Designing a minibinder against gamma-glutamylcyclotransferase

The target, gamma-glutamylcyclotransferase from Cytophagia: MMPAYLFTYGTLRREFSNSFAQQLRQKALWCGKASLTGQLYDLGQYPAAVFETAQTQLVHGEVWLLTDFGPTIALLDDYEGTNDPTPEYVRVLVPVHLKNGETLLCWAYQYNFSVSGLPLIAHGDYWRWKNE

The starting binder, 72 residues long: SPELEELIKKIEEEIKGYSPKAQEEIRKLLEQFKNNPKLFEEFYELKGGSIDKVVKHILLWLRTNFYYYLLD

Backbone model:
């Protein structure tokens, strides 16, 4: 069976109030806080993550179970620009570590352009960054 | 799945006093699990194999996201 989990690290996290975050909360069950290996950068209005398994830095986020996968992921692909000819984000499967110790294979949106010169969010937590 | 049947029974008992609209929203979720029981089984195991934890989580989800549909 295809994995039905989504990892969110940016503006789709449950702390955000935009309409896409609200739609996600209504279409999915929150599974818990989680992290993956990678680097997080600030684009000003939203973040960019690069998923690097050989790195020691973490990106903090949340895991969601998409109980209605097809329509939900199609909505999110449009939001992230994944279907554009030159996509800003690409959707990939990555191992994600839940706070309870479990590792799940999750869909996540990786930034597809250069991060050179972008501010690094060293602690890996976009909500914290926006509220500091 | 006997665990899914138990979930449905417990949810139906808990929502009897909720508005018709709130009951409709939670039944949509239950139908998704009925149509894809493997998703329920994975979530159930993620919650430690505890029906009571799954019930609590789903009711919290309903209250958090559909508050204005509950009791008046």
């Amino acid at each position: 069976m295809m994995p039905a989990y989504l990892f969110t690290y940016g503006t789709l996290r449950r702390e955000f109030s935009n309409s896409f975050a609200q739609q996600l909360r209504q279409k999915a069950l929150w599974c818990g806080k989680a992290s993956l290996t990678g680097q997080l950068y600030d684009l000003g209005q939203y973040p960019a993550a690069v998923f690097e398994t050989a790195q020691t830095q973490l990106v903090h986020g949340e895991v969601w179970l998409l109980t209605d996968f097809g329509p939900t992921i199609a909505l999110l692909d449009d939001y992230e620009g994944t279907n554009d000819p030159t996509p800003e984000y690409v959707r990939v499967l990555v191992p994600v570590h839940l706070k309870n110790g479990e590792t799940l294979l999750c869909w996540a949106y990786q930034y597809n352009f250069s991060v050179s010169g972008l501010p690094l969010i060293a602690h890996g937590d976009y909500w914290r960054w926006k509220n500091e | 799945s006997p665990e899914l049947e138990e979930l449905i029974k417990k949810i139906e008992e808990e929502i009897k006093g909720y508005s018709p609209k709130a009951q409709e929203e939670i039944r949509k979720l239950l139908e998704q699990f009925k149509n894809n029981p493997k998703l329920f089984e994975e979530f159930y195991e993620l919650k430690g194999g505890s029906i009571d934890k799954v019930v609590k989580h789903i009711l919290l989800w309903l209250r958090t996201n559909f508050y204005y549909y509950l009791l008046d």

The target's site centres on a strand carrying Leu29, Trp30 and Cys31, with Leu65 and Tyr5 on nearby strands. Helical Arg25 and Gln26 and loop residues Met1 and Thr67 border it, and the binder meets it mainly with helices 2, 3 and 4. Every structure and binding effect here is computed, not measured. Each candidate is compared with the baseline, the best design so far.

1. What does K38R+E42G+F43L do in the binder's helix 3? Prediction: the modelled interaction gets much weaker, with no reliable pose. In the baseline, binder Lys38 touches target Met1, Glu42 hydrogen-bonds to target Tyr5, and Phe43 rests on target Leu29, Cys31 and Leu65. Arginine keeps the charge, but glycine cannot make that side-chain bond and leucine covers less surface than phenylalanine, so either loss could matter.

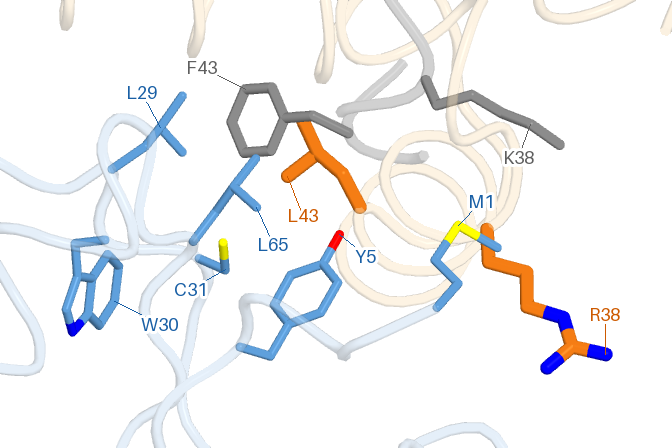
F43L and K38R near target Met1, Leu29, Cys31 and Leu65, with old side chains gray, new ones orange and target residues blue. In every panel, a dashed line is a polar contact in that particular model; the description keeps to bonds found in a majority of the models.

2. How does Q32E+F33I+H57Y fare across helices 2 and 4? Prediction: it ranks far worse and cannot be placed with confidence. Binder Gln32 hydrogen-bonds to target Thr67 beside Asp68, which might repel a glutamate. The swaps also remove the binder's Phe33 ring from target Leu29, Leu65 and Thr67, and replace binder His57, which bonds to the target's Trp30 backbone. Their effects cannot be separated.

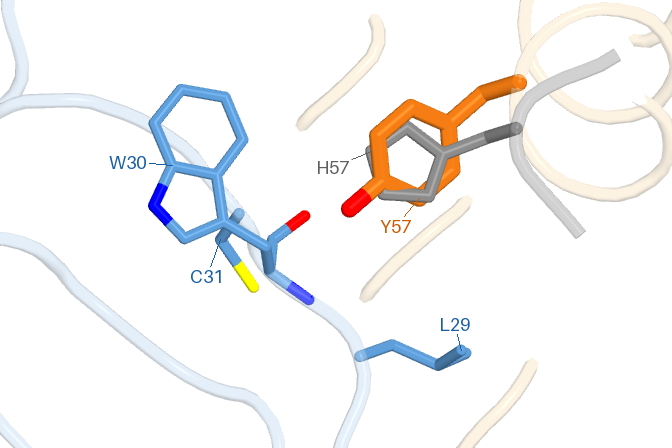
H57Y, overlaid on the baseline pose, beside target Leu29, Trp30 and Cys31.

3. What follows from L29S+F66I, again in helices 2 and 4? Prediction: the pair is predicted to destabilize the complex greatly, leaving its arrangement uncertain. The binder's Leu29 lies against the target's own Leu29 and Thr67, while binder Phe66 leans on target Gln26. Small, polar serine and ringless isoleucine probably give up nonpolar cover at both spots.

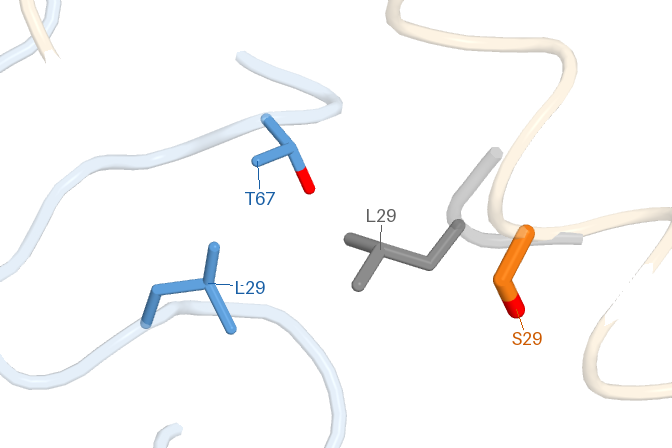
L29S, overlaid on the baseline pose, near target Leu29 and Thr67.

4. What about K47G+W61Y, in helices 3 and 4? Prediction: predicted binding is much weaker, and no dependable pose emerges. Binder Lys47 only grazes target Trp30 and Cys31, but binder Trp61 covers target Gln26 and Leu29 and hydrogen-bonds to the backbone of Arg25 and Ala28. Tyrosine holds its donor in a different place and may miss those bonds; glycine could also loosen helix 3.

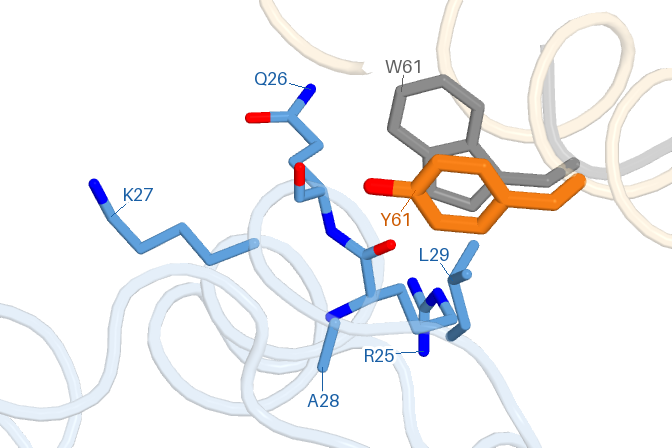
W61Y, overlaid on the baseline pose, by target Arg25, Gln26, Ala28 and Leu29.

5. How does the model respond to F33H+K38D, in helices 2 and 3? Prediction: the modelled interface deteriorates sharply, with no trustworthy placement. Histidine keeps a ring at binder position 33, but a polar one, probably ill suited to target Leu29 and Leu65. Aspartate also shortens the side chain beside target Met1 and reverses its charge.

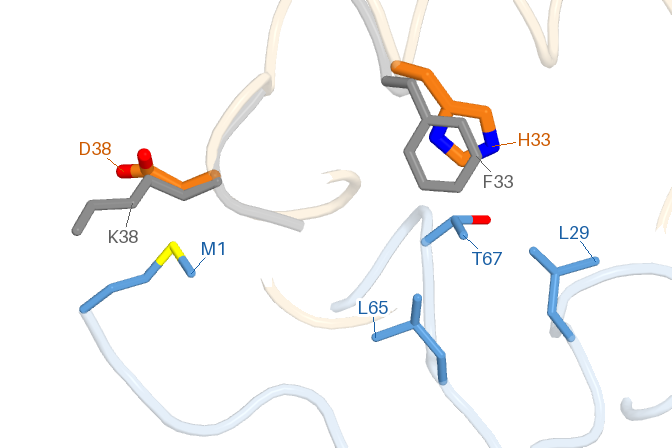
F33H and K38D, overlaid on the baseline pose, with target Met1, Leu29, Leu65 and Thr67.

6. What happens with Q32F+L46I, in helices 2 and 3? Prediction: the modelled interaction gets much stronger, and this candidate becomes the baseline. Binder Phe32 gives up glutamine's hydrogen bond to lie on target Leu65 and Thr67. Binder Ile46 keeps target Cys31 and also reaches Leu98. Nearby, binder Leu39 moves from target Met1 to Ala4 and Leu65, and Lys47 bonds to the target's Trp30 backbone, while binder Phe33 and Lys38 lose target Thr67 and Met1, respectively. Fuller burial of nonpolar surface is a likely reason, though neither swap can be credited alone.

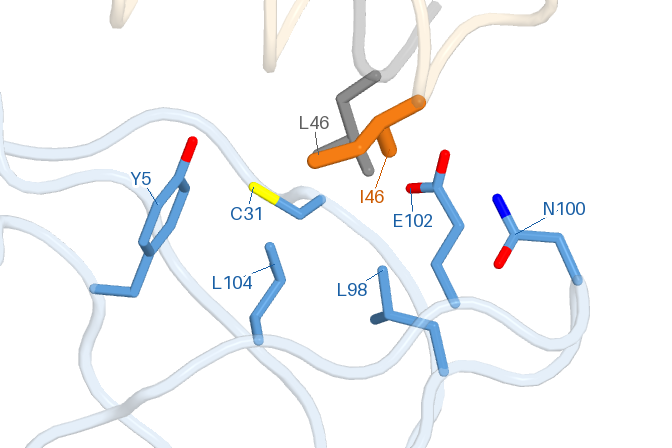
L46I among target Tyr5, Cys31, Leu98 and Leu104.

7. What is the effect of T64E+Y68E+D72N, in helix 4 and the binder's tail? Prediction: it ranks better, and all three swaps carry forward. None of the old residues holds a steady target contact. The new Glu64 forms a salt bridge with target Arg14, while binder Glu68 and Asn72 stay unengaged. The charge pairing may help, but it is not tested separately.

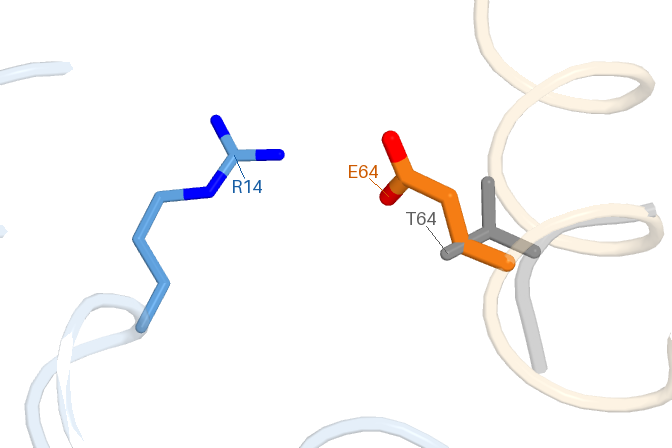
T64E with target Arg14.

8. Where does K38H+E42Q+F43Y leave helix 3? Prediction: predicted binding is about the same, so the baseline stays. Binder Gln42 keeps the hydrogen bond to target Tyr5, and Tyr43 covers the same target residues as phenylalanine. Binder His38 picks up target Met1, while His57 lets go of target Trp30. This suggests that position 42 needs no charge and that position 43 accepts another aromatic ring.

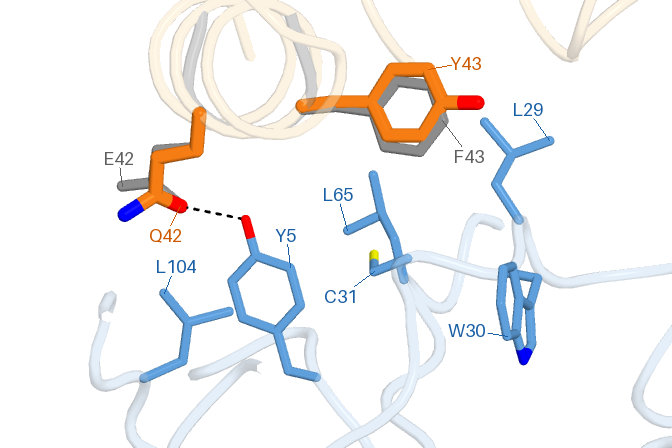
F43Y and E42Q near target Tyr5, Leu29, Cys31 and Leu65.

9. How does E25F+L60E play out in helices 2 and 4? Prediction: the modelled interface deteriorates greatly. Binder Phe25 reaches target Ala28 and Leu29, where glutamate had no steady contact, and smaller gains appear at target Met1 and Cys31. However, binder Leu29, Phe33 and Leu39 lose target Thr67, Leu29 and Leu65, respectively. The new ring may displace existing packing, or a charge at binder position 60, which has no steady target contact either way, may disturb the fold.

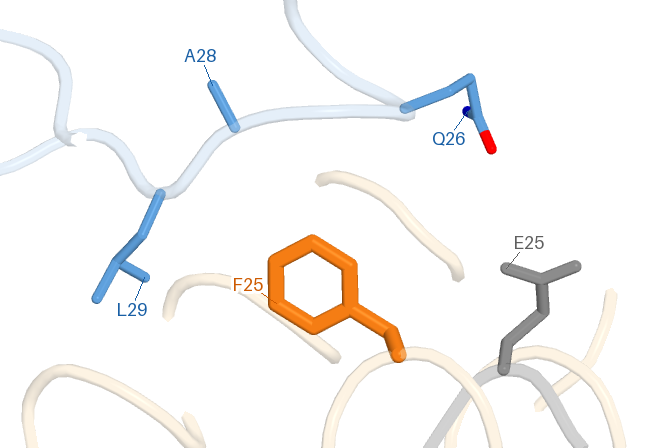
E25F beside target Gln26, Ala28 and Leu29.

10. What comes of L29V+R63E+N72D, spanning helix 2, helix 4 and the tail? Prediction: the swaps are predicted to stabilize the complex, and they join the baseline. Binder Val29 only brushes target Leu29, less contact than leucine made, and binder positions 63 and 72 have no steady partner before or after. Binder Trp61 settles against target Gln26 again, as in the starting design. These contacts do not readily explain the gain.

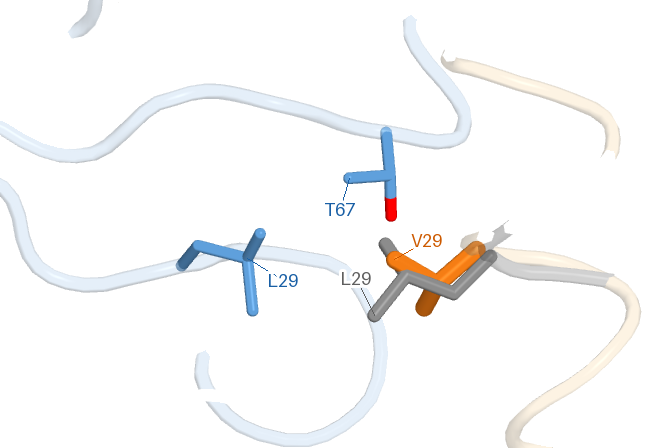
L29V near target Leu29 and Thr67.

11. What does F33A+F43R+I58N do across helices 2, 3 and 4? Prediction: it ranks far worse, without a credible pose. Binder Phe33 and Phe43 both cover target Leu29 and Leu65. Alanine would leave a gap there, and arginine would press a charge against nonpolar surface. Binder Ile58 hardly reaches target Leu29, so asparagine might instead affect the binder's own packing.

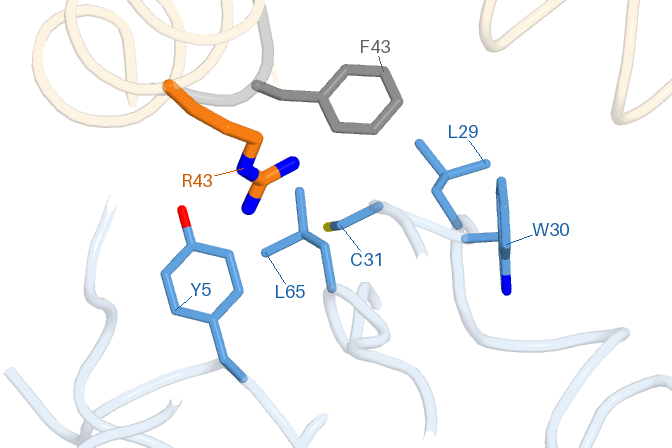
F43R, overlaid on the baseline pose, by target Leu29, Cys31 and Leu65.

12. And V29T+E42R+N65M, in the same three helices? Prediction: predicted binding is far weaker, and the pose is unresolved. Threonine adds polarity to the binder next to target Leu29. Arginine cannot accept a hydrogen bond from target Tyr5 as glutamate can, and methionine replaces binder Asn65's compact amide against target Arg25 and Gln26. Any of these could contribute.

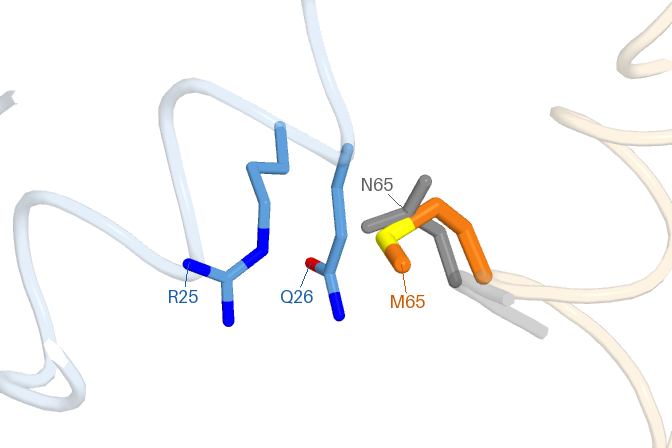
N65M next to target Arg25 and Gln26.

13. How do the helix 3 neighbours I46V+K47P behave? Prediction: the modelled interaction gets much weaker, with no settled position for the binder. Valine is a carbon smaller than binder Ile46, which spans target Cys31 and Leu98. Proline removes binder Lys47, the partner of the target's Trp30 backbone, and probably distorts the helix as well.

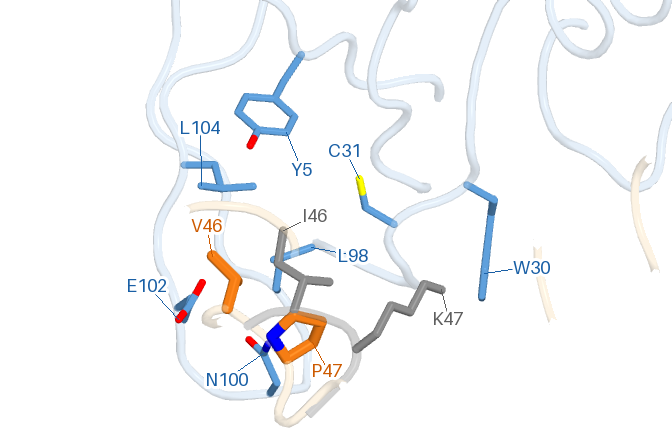
I46V and K47P, overlaid on the baseline pose, near target Trp30, Cys31 and Leu98.

14. What results from F32Q+I46L+E64S, in helices 2, 3 and 4? Prediction: the candidate is predicted to destabilize the complex severely, and its pose is in doubt. Two swaps restore starting residues, removing binder Phe32 from target Leu65 and Thr67 and Ile46 from target Cys31 and Leu98. Binder Glu64 no longer has a steady target contact in this baseline, so the result points toward the pair introduced in candidate 6, without ruling out the serine.

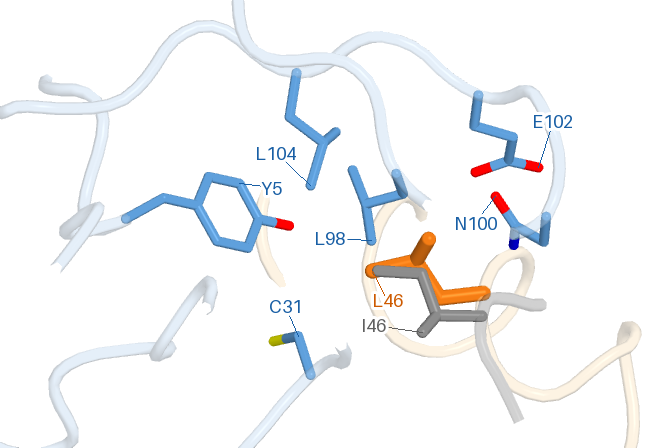
I46L with target Tyr5, Cys31, Leu98 and Leu104.

15. How does L39N+N65G, in helices 3 and 4, compare? Prediction: it ranks much worse and yields no convincing complex. Binder Leu39 now nestles against target Ala4, Tyr5 and Leu65, a largely nonpolar setting that probably suits asparagine poorly. Glycine strips away the binder side chain touching target Arg25 and Gln26 and tends to weaken helices.

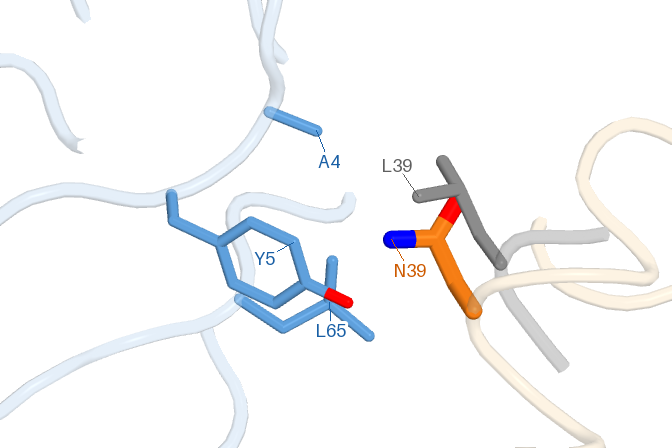
L39N, overlaid on the baseline pose, beside target Ala4, Tyr5 and Leu65.

16. What does F33I+L39R+E42A bring to helices 2 and 3? Prediction: the modelled interface deteriorates drastically, and no pose can be trusted. The binder loses the Phe33 ring over target Leu29 and Leu65, trades Leu39 for a charge beside that same Leu65, and gives up Glu42's bond to target Tyr5. Each is a plausible cause.

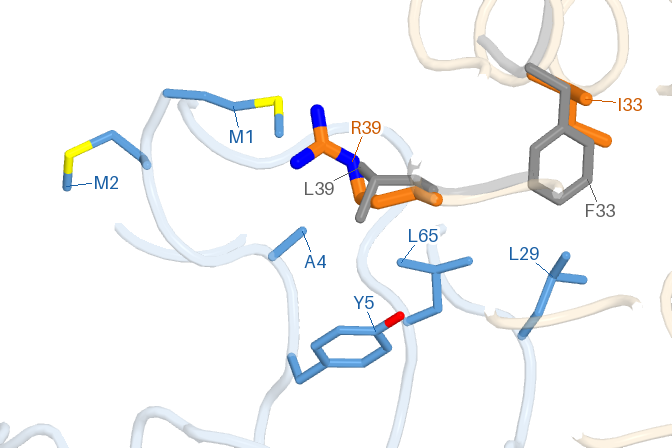
L39R and F33I, overlaid on the baseline pose, near target Ala4, Tyr5, Leu29 and Leu65.

The best design overall is candidate 10, which carries L29V+Q32F+L46I+R63E+T64E+Y68E. It ranks far better than the start, and its interface is predicted with confidence.

Its sequence: SPELEELIKKIEEEIKGYSPKAQEEIRKVLEFFKNNPKLFEEFYEIKGGSIDKVVKHILLWLEENFYEYLLD

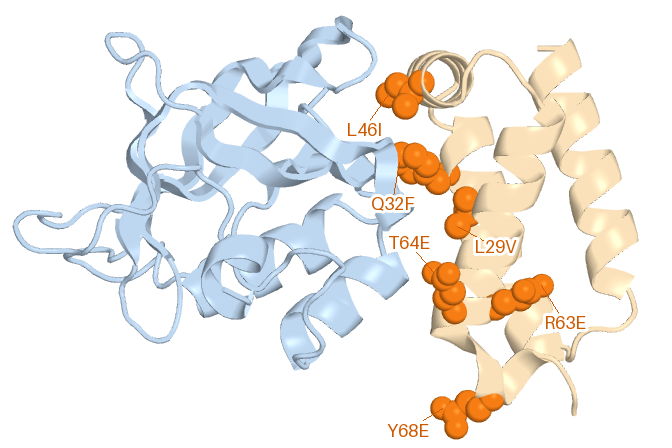
The final complex, with the target pale blue, the binder pale orange and side chains that differ from the start as orange spheres.

The predictions favor a binder that covers the target's nonpolar patch at Leu29, Cys31 and Leu65. That means phenylalanine at binder positions 32 and 33, phenylalanine or tyrosine at 43, leucine at 39, and isoleucine at 46 reaching target Leu98. Binder position 29 can be as small as valine.

Around this patch, they favor glutamate or glutamine at binder position 42 for target Tyr5, and Lys47 and His57 for the target's Trp30 backbone, although the histidine contact can lapse without a net cost. Binder Trp61 bonds to the backbone of target Arg25 and Ala28, with Asn65 and Phe66 alongside at target Gln26. Added glutamates in helix 4 accompany gains but make no lasting contact.

The predictions disfavor small or strongly polar replacements over the patch, glycine or proline in the contacting helices, and new contacts gained at the expense of central packing. Because every candidate combines swaps, these preferences remain inferences from groups of changes.